Side-chain replacements in an antibody Fv against an acyl carrier protein

The target is the acyl carrier protein of Nocardia tengchongensis.

Target sequence: MIAESVAAETVTRHLGAVLGIDPAAIDPGAALVALPGAESLRLMESLVRIEDELGVELIAQDEQLLMVRTVGDLVGLVVRTGAPA

Starting Fv, numbered sequentially along each chain: VH: QVQLVQSGAEVKKPGASVKVSCKASGYTDDPYVNHWVRQAPGQGLEWMGTIIPHLGYTNYAQKFQGRVSMTRDTSTSTVYMELSSLRYEDTAVYYCARYDYVLISPIPFKVTIKDAYWGQGTLVTVSS VL: QSVLTQPASVSGSPGQSITISCTGTSSVIGDRYYVSWYQQHPGKAPKLMIYEDSKRPSGVSSRFSGSKSGNTASLTISGLQAEDEADYYCFSLRIFSGIVFGGGTKLTVL

The two are predicted to dock like this:
């Protein structure tokens, strides 16, 4: 089980690290493609880092990943993917 | 321009393992993934799995979970596919493919193919 | 049993147009997933003919065109020539790591 606050902190920290921006400046409502430095490889790397740290499977969630637009959407996916069945 | 060269044909017995290599020559700055695809005689194409070499990420087709391992050596631009516990039905040509991809804005995780490159194929024959 | 369904074979005469269909569910195709088409001659690696449903790579003849409507993609070859005789595969790229192939269609030029 992954708490939303843990998911949000982890997502913003890894996005900040791979994009070279301050995690505190990342608004949950921000579109992922609009973040400074965003590109396919960097966004994909953030997913890998989040998966490794939290033990979740994000990249395998094809249909759900295609629905993600914002940082908050990604946080929500992490929470849902980490919930026990 | 990228060219993929695979290791040569192999003959193996049932129960053995095979490891096929795929070396890239040439360079691009674009992000890419490597796929392994096989084709049994007279049959269609079958995806086996994917490796993203610079991230070390792998994703295997369910059919091959537990029998396939994909690895890389980034210093030589080489990826490997190892298939264990070989069976007669594993006789096939094994292809490596490299896809260079780009994101489709505004959908951050939707991608399209910028370029695709295929190796020449490696025939693996499983026989007694 | 392929998740993407193609006819097993199609045939046409030189100069005619033919169309090969590729049908799946919305979880494999539809608006979310791009379809690509490969041509494969015997003994050769597949060659990409169409990507992003309808785009041609550089060097591919304009006689090849692709389209998609709902959960069905189509490859159309106009002005059919003898060298077009090959196997044709549709596939969908679901995300970075996934590929779903159709069962393939043998095109015969009579």
């Amino acid at each position: 089980m992954i708490a939303e606050s843990v998911a949000a902190e982890t997502v913003t920290r890894h996005l900040g690290a791979v994009l070279g921006i301050d995690p505190a400046a990342i608004d949950p409502g921000a579109a992922l493609v609009a973040l400074p430095g965003a590109e396919s490889l960097r966004l994909m790397e953030s997913l890998v880092r989040i998966e490794d740290e939290l033990g979740v499977e994000l990249i395998a969630q094809d249909e759900q990943l295609l629905m993600v637009r914002t940082v908050g959407d990604l946080v929500g996916l992490v929470v849902r993917t980490g919930a026990p069945a | 321009q990228v060219q993929l060269v695979q290791s040569g044909a192999e003959v193996k017995k049932p129960g053995a393992s095979v490891k096929v290599s795929c070396k890239a020559s040439g360079y691009t700055d674009d992000p890419y993934v490597n796929h392994w695809v096989r084709q049994a005689p007279g049959q269609g194409l079958e995806w086996m799995g994917t490796i993203i070499p610079h991230l070390g990420y792998t994703n295997y087709a369910q059919k091959f979970q537990g029998r396939v391992s994909m690895t890389r050596d980034t210093s030589t631009s080489t990826v490997y596919m190892e298939l264990s516990s070989l069976r007669y039905e594993d006789t096939a040509v094994y292809y490596c493919a490299r896809y260079d991809y780009v994101l489709i804005s505004p959908i951050p995780f939707k991608v399209t193919i910028k370029d695709a490159y295929w190796g020449q194929g490696t025939l693996v024959t499983v026989s007694s | 049993q392929s998740v993407l369904t193609q006819p097993a074979s199609v045939s046409g005469s030189p100069g005619q147009s033919i169309t090969i269909s590729c049908t799946g569910t919305s979880s494999v195709i539809g608006d979310r997933y791009y379809v690509s088409w490969y041509q494969q001659h015997p003994g050769k690696a597949p060659k990409l003919m169409i990507y992003e449903d309808s785009k041609r790579p550089s060097g591919v003849s304009s006689r090849f065109s692709g389209s998609k409507s709902g959960n069905t993609a189509s490859l159309t070859i106009s002005g059919l020539q003898a060298e077009d005789e090959a196997d044709y595969y549709c596939f969908s790229l679901r995300i970075f790591s996934g590929i779903v192939f159709g069962g393939g269609t043998k095109l015969t030029v009579l």

All structures and outcomes here are computed predictions, with no experiment behind them.

Q: Evaluate the effect of VH Y57P/VL Y33V on affinity for the target.

A: Predicted affinity decreases sharply. VH Tyr57 lies against target Val48 and Ile59, whereas proline keeps only Val48. VL Val33 hardly reaches target Leu66, where the tyrosine rests. Both replacements remove aromatic surface, so either could be responsible.

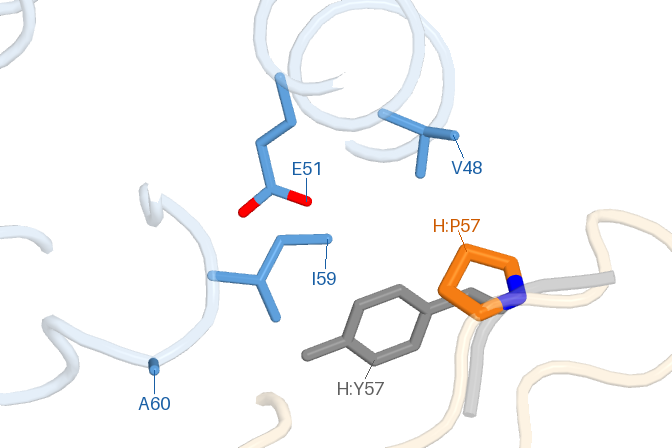
VH Y57P beside target Val48, Glu51, Ile59 and Ala60, with the old side chain gray, the new one orange and target residues blue. Throughout, dashed lines are the polar contacts of just the one model drawn; a bond that most other predictions lack is treated as absent in the text.

Q: Does VH I107S/P108D leave binding unchanged?

A: No, predicted binding goes far down. VH Ser107 keeps target Arg69 but loses Leu66. VH Pro108 fits against target Leu32, Val33, Val68 and Arg69, while aspartate only grazes Leu66 and Val68. A carboxylate probably suits this largely nonpolar patch poorly.

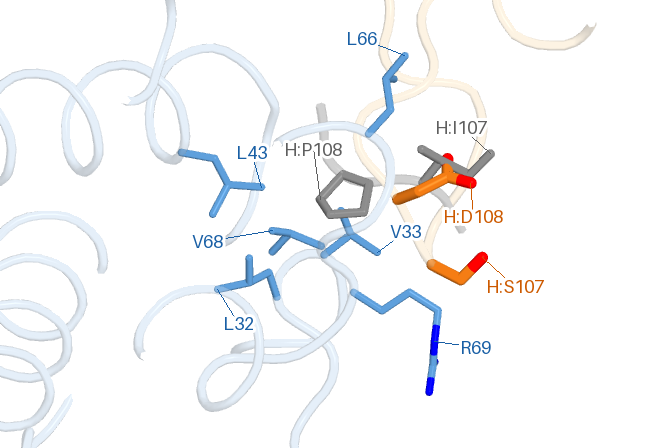
VH I107S/P108D with target Leu32, Val33, Leu66, Val68 and Arg69.

Q: Weaker or stronger: the binder with VH P106F/F109V?

A: Much weaker, by prediction. VH Phe109 nestles among target Leu32, Leu43, Leu47, Leu65 and Val68, and valine gives up this pocket. The binder shifts and VH Phe106 takes over part of it, apparently without making up the loss.

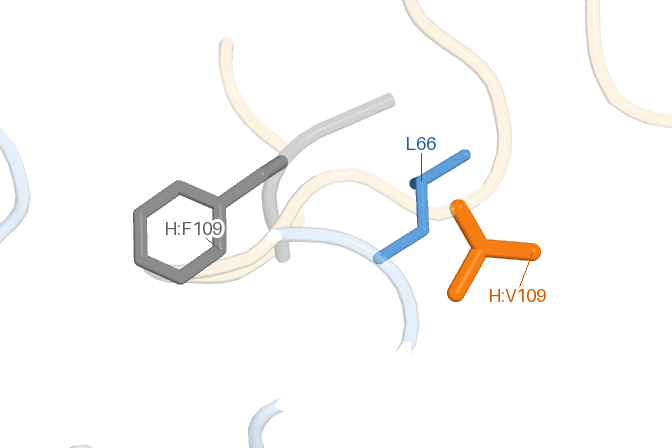
VH F109V near target Leu66, with the earlier binder overlaid on the new pose.

Q: Is the VH L103P mutant a poorer binder than the parent sequence?

A: No, it is predicted to bind better, and it becomes the parent sequence. Proline keeps target Ser40 and releases Glu39, while VH Leu55 gains target Val48 and VH Phe109 gains target Met44. Proline's restricted backbone may steady CDR-H3 in a useful shape.

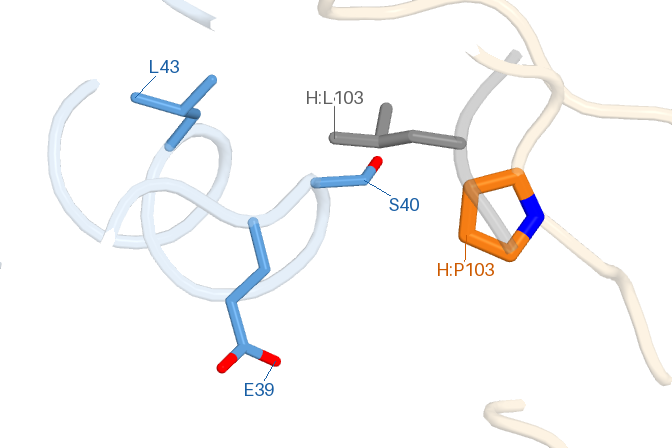
VH L103P with target Glu39, Ser40 and Leu43.

Q: Describe the predicted binding consequence of VH P106S/F109Y.

A: Decline. The binder docks differently, with VH Tyr109 against target Gln64 and Arg80, outside the pocket, and VH Ser106 making no lasting contact. The added hydroxyl at VH 109 may be costly to bury among leucines.

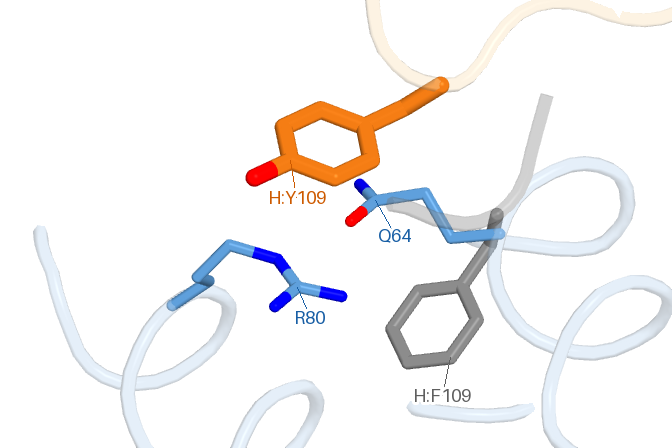
VH F109Y with target Gln64 and Arg80, the parent overlaid on the new pose.

Q: Evaluate the effect of VL L93Q on affinity.

A: There is no discernible effect on predicted affinity, and the parent sequence stays. Neither leucine nor glutamine at this CDR-L3 position touches the target consistently, which probably explains the tolerance.

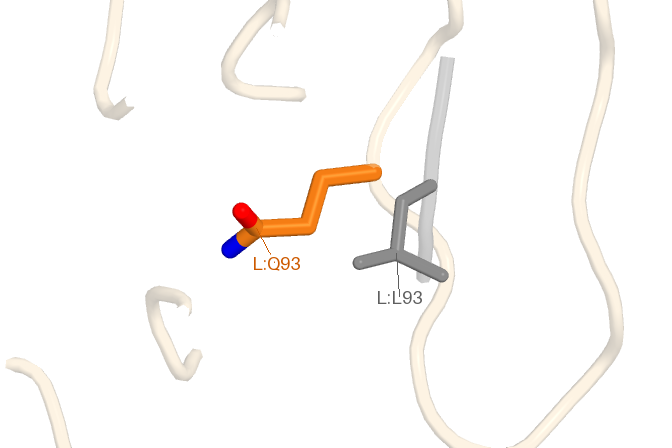
VL L93Q, with the parent overlaid on the new pose and no target residue near enough to draw.

Q: Does VH Y57K/P108M leave binding unchanged?

A: No, modelled binding drops steeply. VH Lys57 forms a salt bridge with target Glu51. VH Met108 leaves target Leu32 and Arg69 to reach Ala38, Glu39, Ser40 and Leu43. These added contacts do not explain the drop; losing proline's rigidity or the tyrosine ring might.

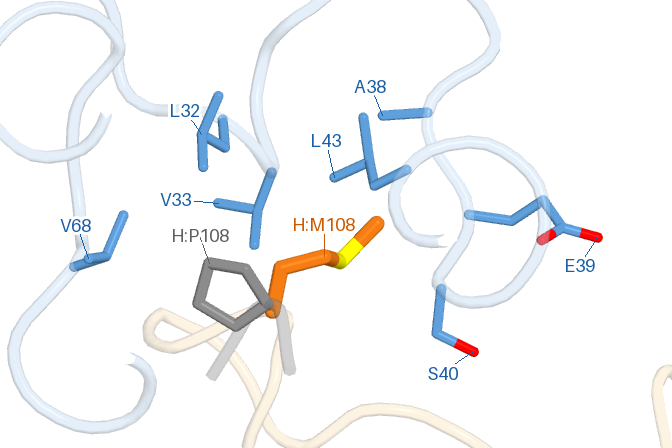
VH P108M with target Leu32, Val33, Ala38, Glu39, Ser40 and Leu43.

Q: Weaker or stronger: the binder with VH P108F/VL R32Y?

A: Far weaker in the prediction. In the parent, VH Pro108 meets target Leu32, Val33 and Arg69, and VL Arg32 forms a salt bridge with target Glu63, which tyrosine cannot do. The mutant cannot be placed reliably on the target, so its contacts are unknown.

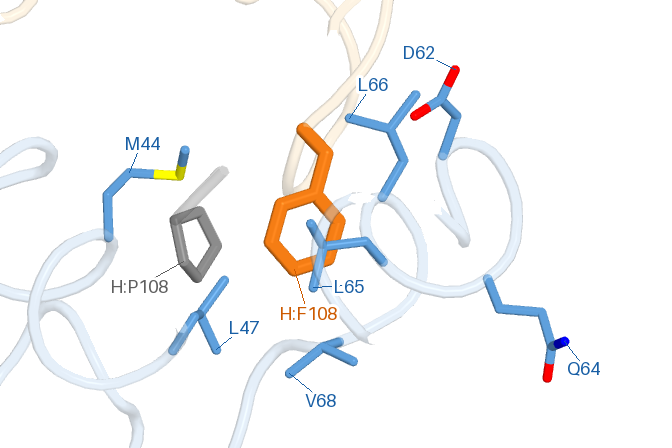
VH P108F overlaid on the parent's pose, with target Met44, Leu47, Leu65, Leu66 and Val68.

Q: Is the VH Y101F/P106G mutant a poorer binder than the parent sequence?

A: No, it is a better binder by prediction, and both replacements carry forward. VH Phe101 settles against target Leu41, which tyrosine only brushes, plausibly because a less polar ring suits leucine. VH Gly106 stays at the fringe, near target Val33 and Arg69, and may let the loop adjust. Their contributions cannot be separated.

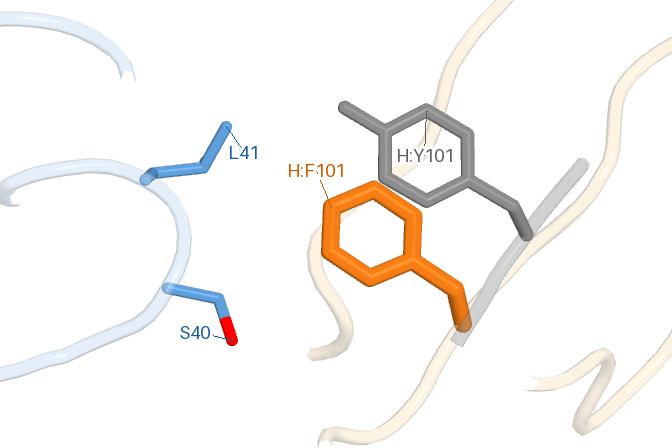
VH Y101F with target Ser40 and Leu41.

Q: Briefly describe the predicted binding consequence of VH F101L/P108S.

A: Steep decline. VH Leu101 preserves the contact with target Leu41, but VH Ser108 holds only target Leu32, losing Val33, Val68 and Arg69. This suggests that removing the proline is the costlier change.

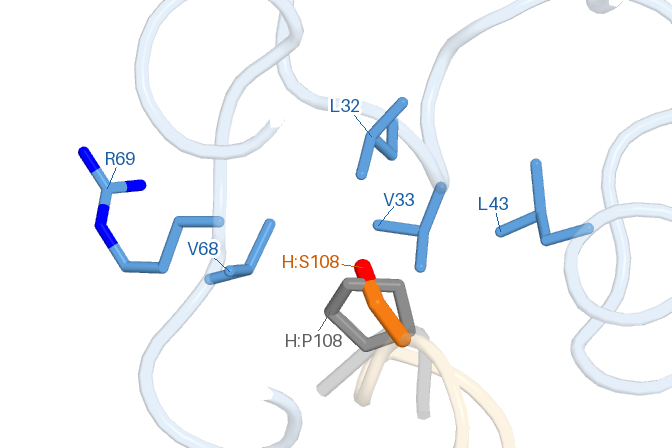
VH P108S with target Leu32, Val33, Val68 and Arg69.

Q: Evaluate the effect of VL L93Q/R94Y on affinity.

A: Predicted affinity increases, and this mutant becomes the parent sequence. VL Tyr94 gives up arginine's salt bridge with target Asp62, yet still touches that residue and adds Leu65 and Leu66. VL Gln93 has no stable contact and is neutral alone in an earlier parent, so the ring's cover of these leucines is the likelier cause.

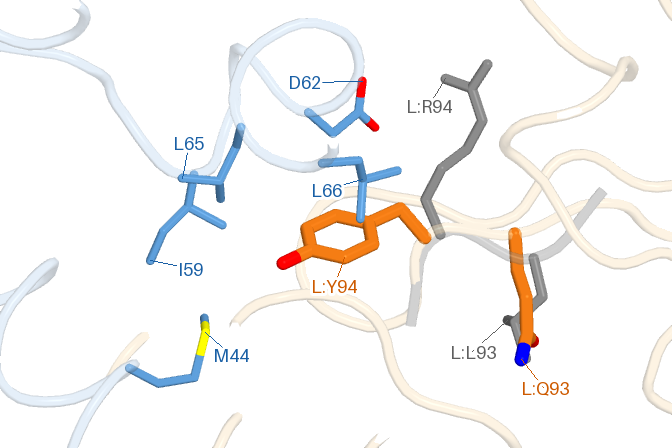
VL L93Q/R94Y with target Asp62, Leu65 and Leu66.

Q: Does VH Y57L/VL Y33H leave binding unchanged?

A: No, computed binding falls greatly. The binder shifts, and VH Leu57 meets target Glu45 in place of Val48 and Ile59. VL His33 loses both the hydrogen bond to target Asp62 and the contact with Leu66. The shorter side chains may lack the tyrosines' reach.

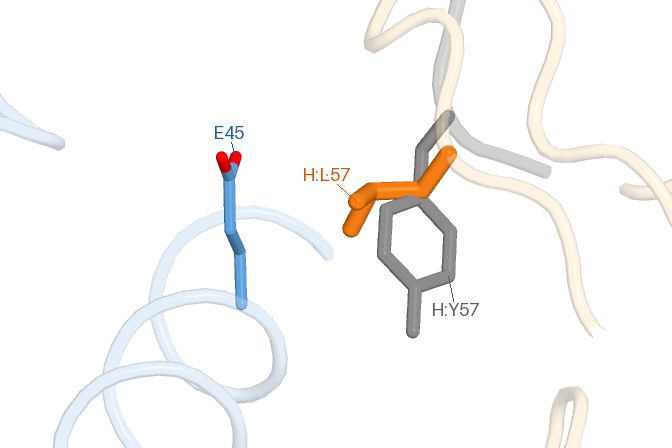
VH Y57L with target Glu45, the parent overlaid on the new pose.

Q: Weaker or stronger: the binder with VH P108L/VL Y33S?

A: It is expected to be much weaker. VH Leu108 keeps target Leu32 and Val33 but trades Val68 and Arg69 for Leu43. VL Ser33 loses target Asp62 and Leu66, presumably because its hydroxyl sits on too short a side chain.

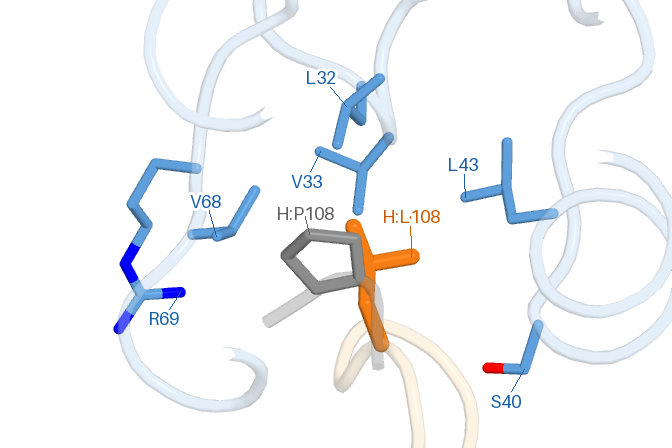
VH P108L with target Leu32, Val33, Leu43, Val68 and Arg69.

Q: Is the VH I52W mutant a poorer binder than the parent sequence?

A: Yes, far poorer by prediction. Tryptophan presses on target Leu41 and Met44, which isoleucine only skims. However, VH His54, Leu55 and Phe101 lose target Leu41, Met44 and Ser40, respectively. Despite some gains elsewhere, the bulky ring appears to crowd its neighbors.

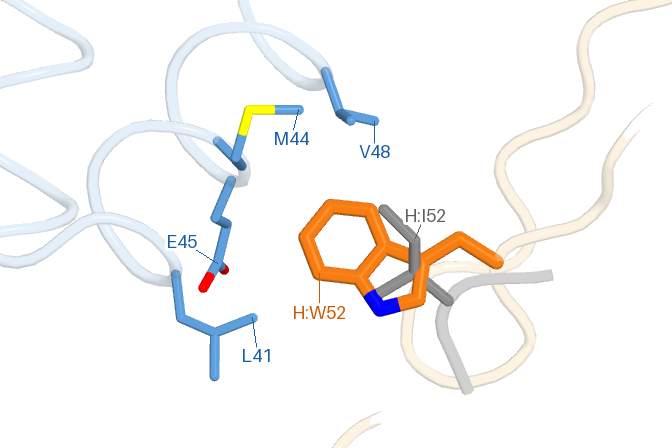
VH I52W with target Leu41, Met44, Glu45 and Val48.

Q: Briefly describe the predicted binding consequence of VH L55M/VL F96Y.

A: Large decline. VH Met55 keeps target Met44 and Glu45 and adds Val48, and VL Tyr96 stays on target Met44, so local contacts offer no explanation. The cost may be indirect: VL Tyr33 loses its hydrogen bond to target Asp62, and VL Ser97 leaves target Ile59.

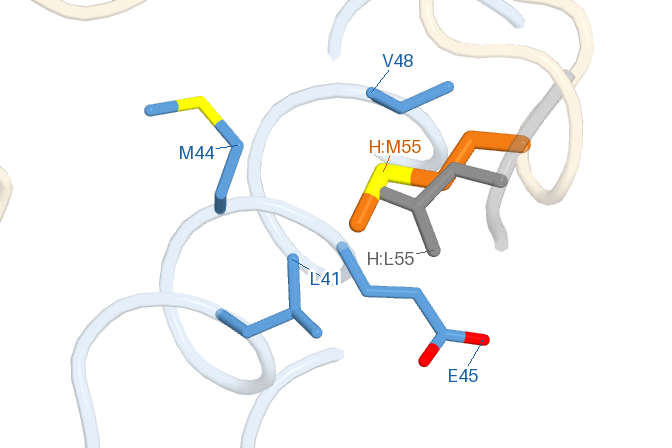
VH L55M with target Leu41, Met44, Glu45 and Val48.

Q: Evaluate the effect of VH P103L/VL Y94R on affinity.

A: Predicted affinity decreases greatly. Both replacements restore starting residues. VH Leu103 sits more firmly on target Ser40, and VL Arg94 regains the salt bridge with target Asp62 but uncovers Leu65 and Leu66. Nonpolar coverage again seems worth more than this charge pair.

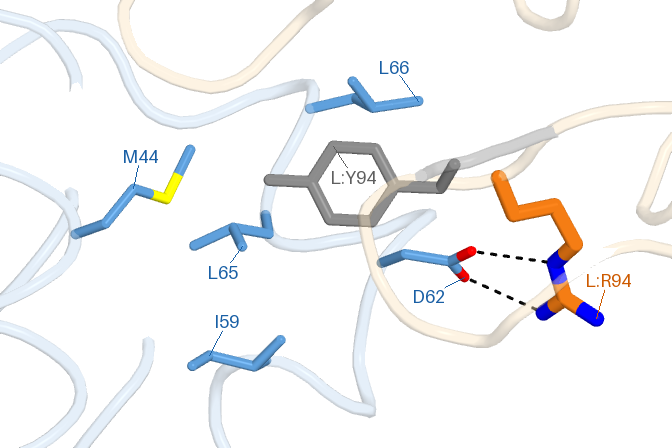
VL Y94R with target Asp62, Leu65 and Leu66.

Q: Does VH F109L/VL S27H leave binding unchanged?

A: No, predicted binding goes down sharply. VH Leu109 stays in the pocket but exchanges target Leu32 for Met44, and VH Ile107 loses target Arg69. VL position 27 only grazes target Glu63 with either residue, so poorer filling of the pocket is the likelier cause.

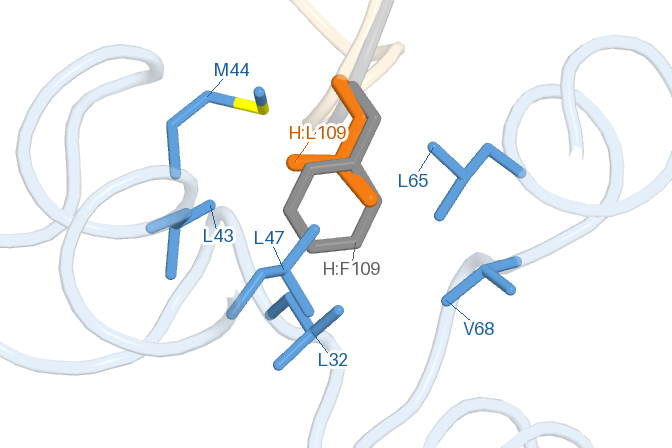
VH F109L with target Leu32, Leu43, Met44, Leu47, Leu65 and Val68.

Q: Weaker or stronger: the binder with VH P103V/G106D?

A: Much weaker, as modelled. VH Val103 makes fuller contact with target Ser40, while VH Asp106 only brushes target Arg69, forming no salt bridge. These contacts explain little; replacing proline and glycine may disturb the loop's backbone.

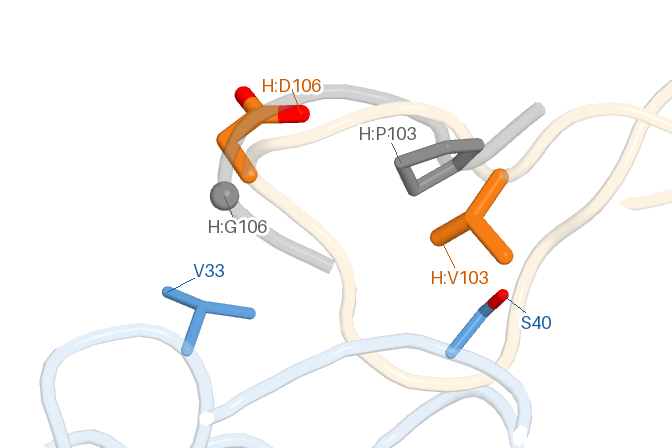
VH P103V/G106D with target Val33 and Ser40.

The best design carries VH Y101F/L103P/P106G and VL L93Q/R94Y, and is predicted to bind far better than the starting Fv.

Final sequence: VH: QVQLVQSGAEVKKPGASVKVSCKASGYTDDPYVNHWVRQAPGQGLEWMGTIIPHLGYTNYAQKFQGRVSMTRDTSTSTVYMELSSLRYEDTAVYYCARYDFVPISGIPFKVTIKDAYWGQGTLVTVSS VL: QSVLTQPASVSGSPGQSITISCTGTSSVIGDRYYVSWYQQHPGKAPKLMIYEDSKRPSGVSSRFSGSKSGNTASLTISGLQAEDEADYYCFSQYIFSGIVFGGGTKLTVL

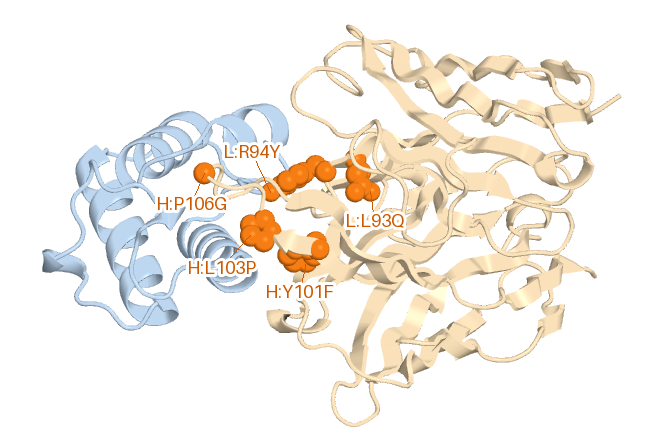
The final complex, with the target pale blue, the binder pale orange and side chains that differ from the start as orange spheres.

The predictions favor a binder that covers this target's nonpolar surface with closely fitting rings. VH Phe109 fills the pocket of target Leu32, Leu43, Leu47, Leu65 and Val68, with compact VH Pro108 beside it. VH Tyr57 covers target Val48 and Ile59. VL Tyr33 and Tyr94 share target Asp62 and Leu66, with Tyr33 supplying a hydrogen bond to the aspartate. In CDR-H3, the predictions also favor VH Pro103 and the pairing of VH Phe101 with Gly106, perhaps partly for loop shape.

They disfavor tryptophan at VH 52 and every tested mutant that replaces VH Tyr57, Pro108, Phe109 or VL Tyr33, although those four positions are only changed alongside another. An extra contact or salt bridge is not expected to help if it costs the fit of these rings.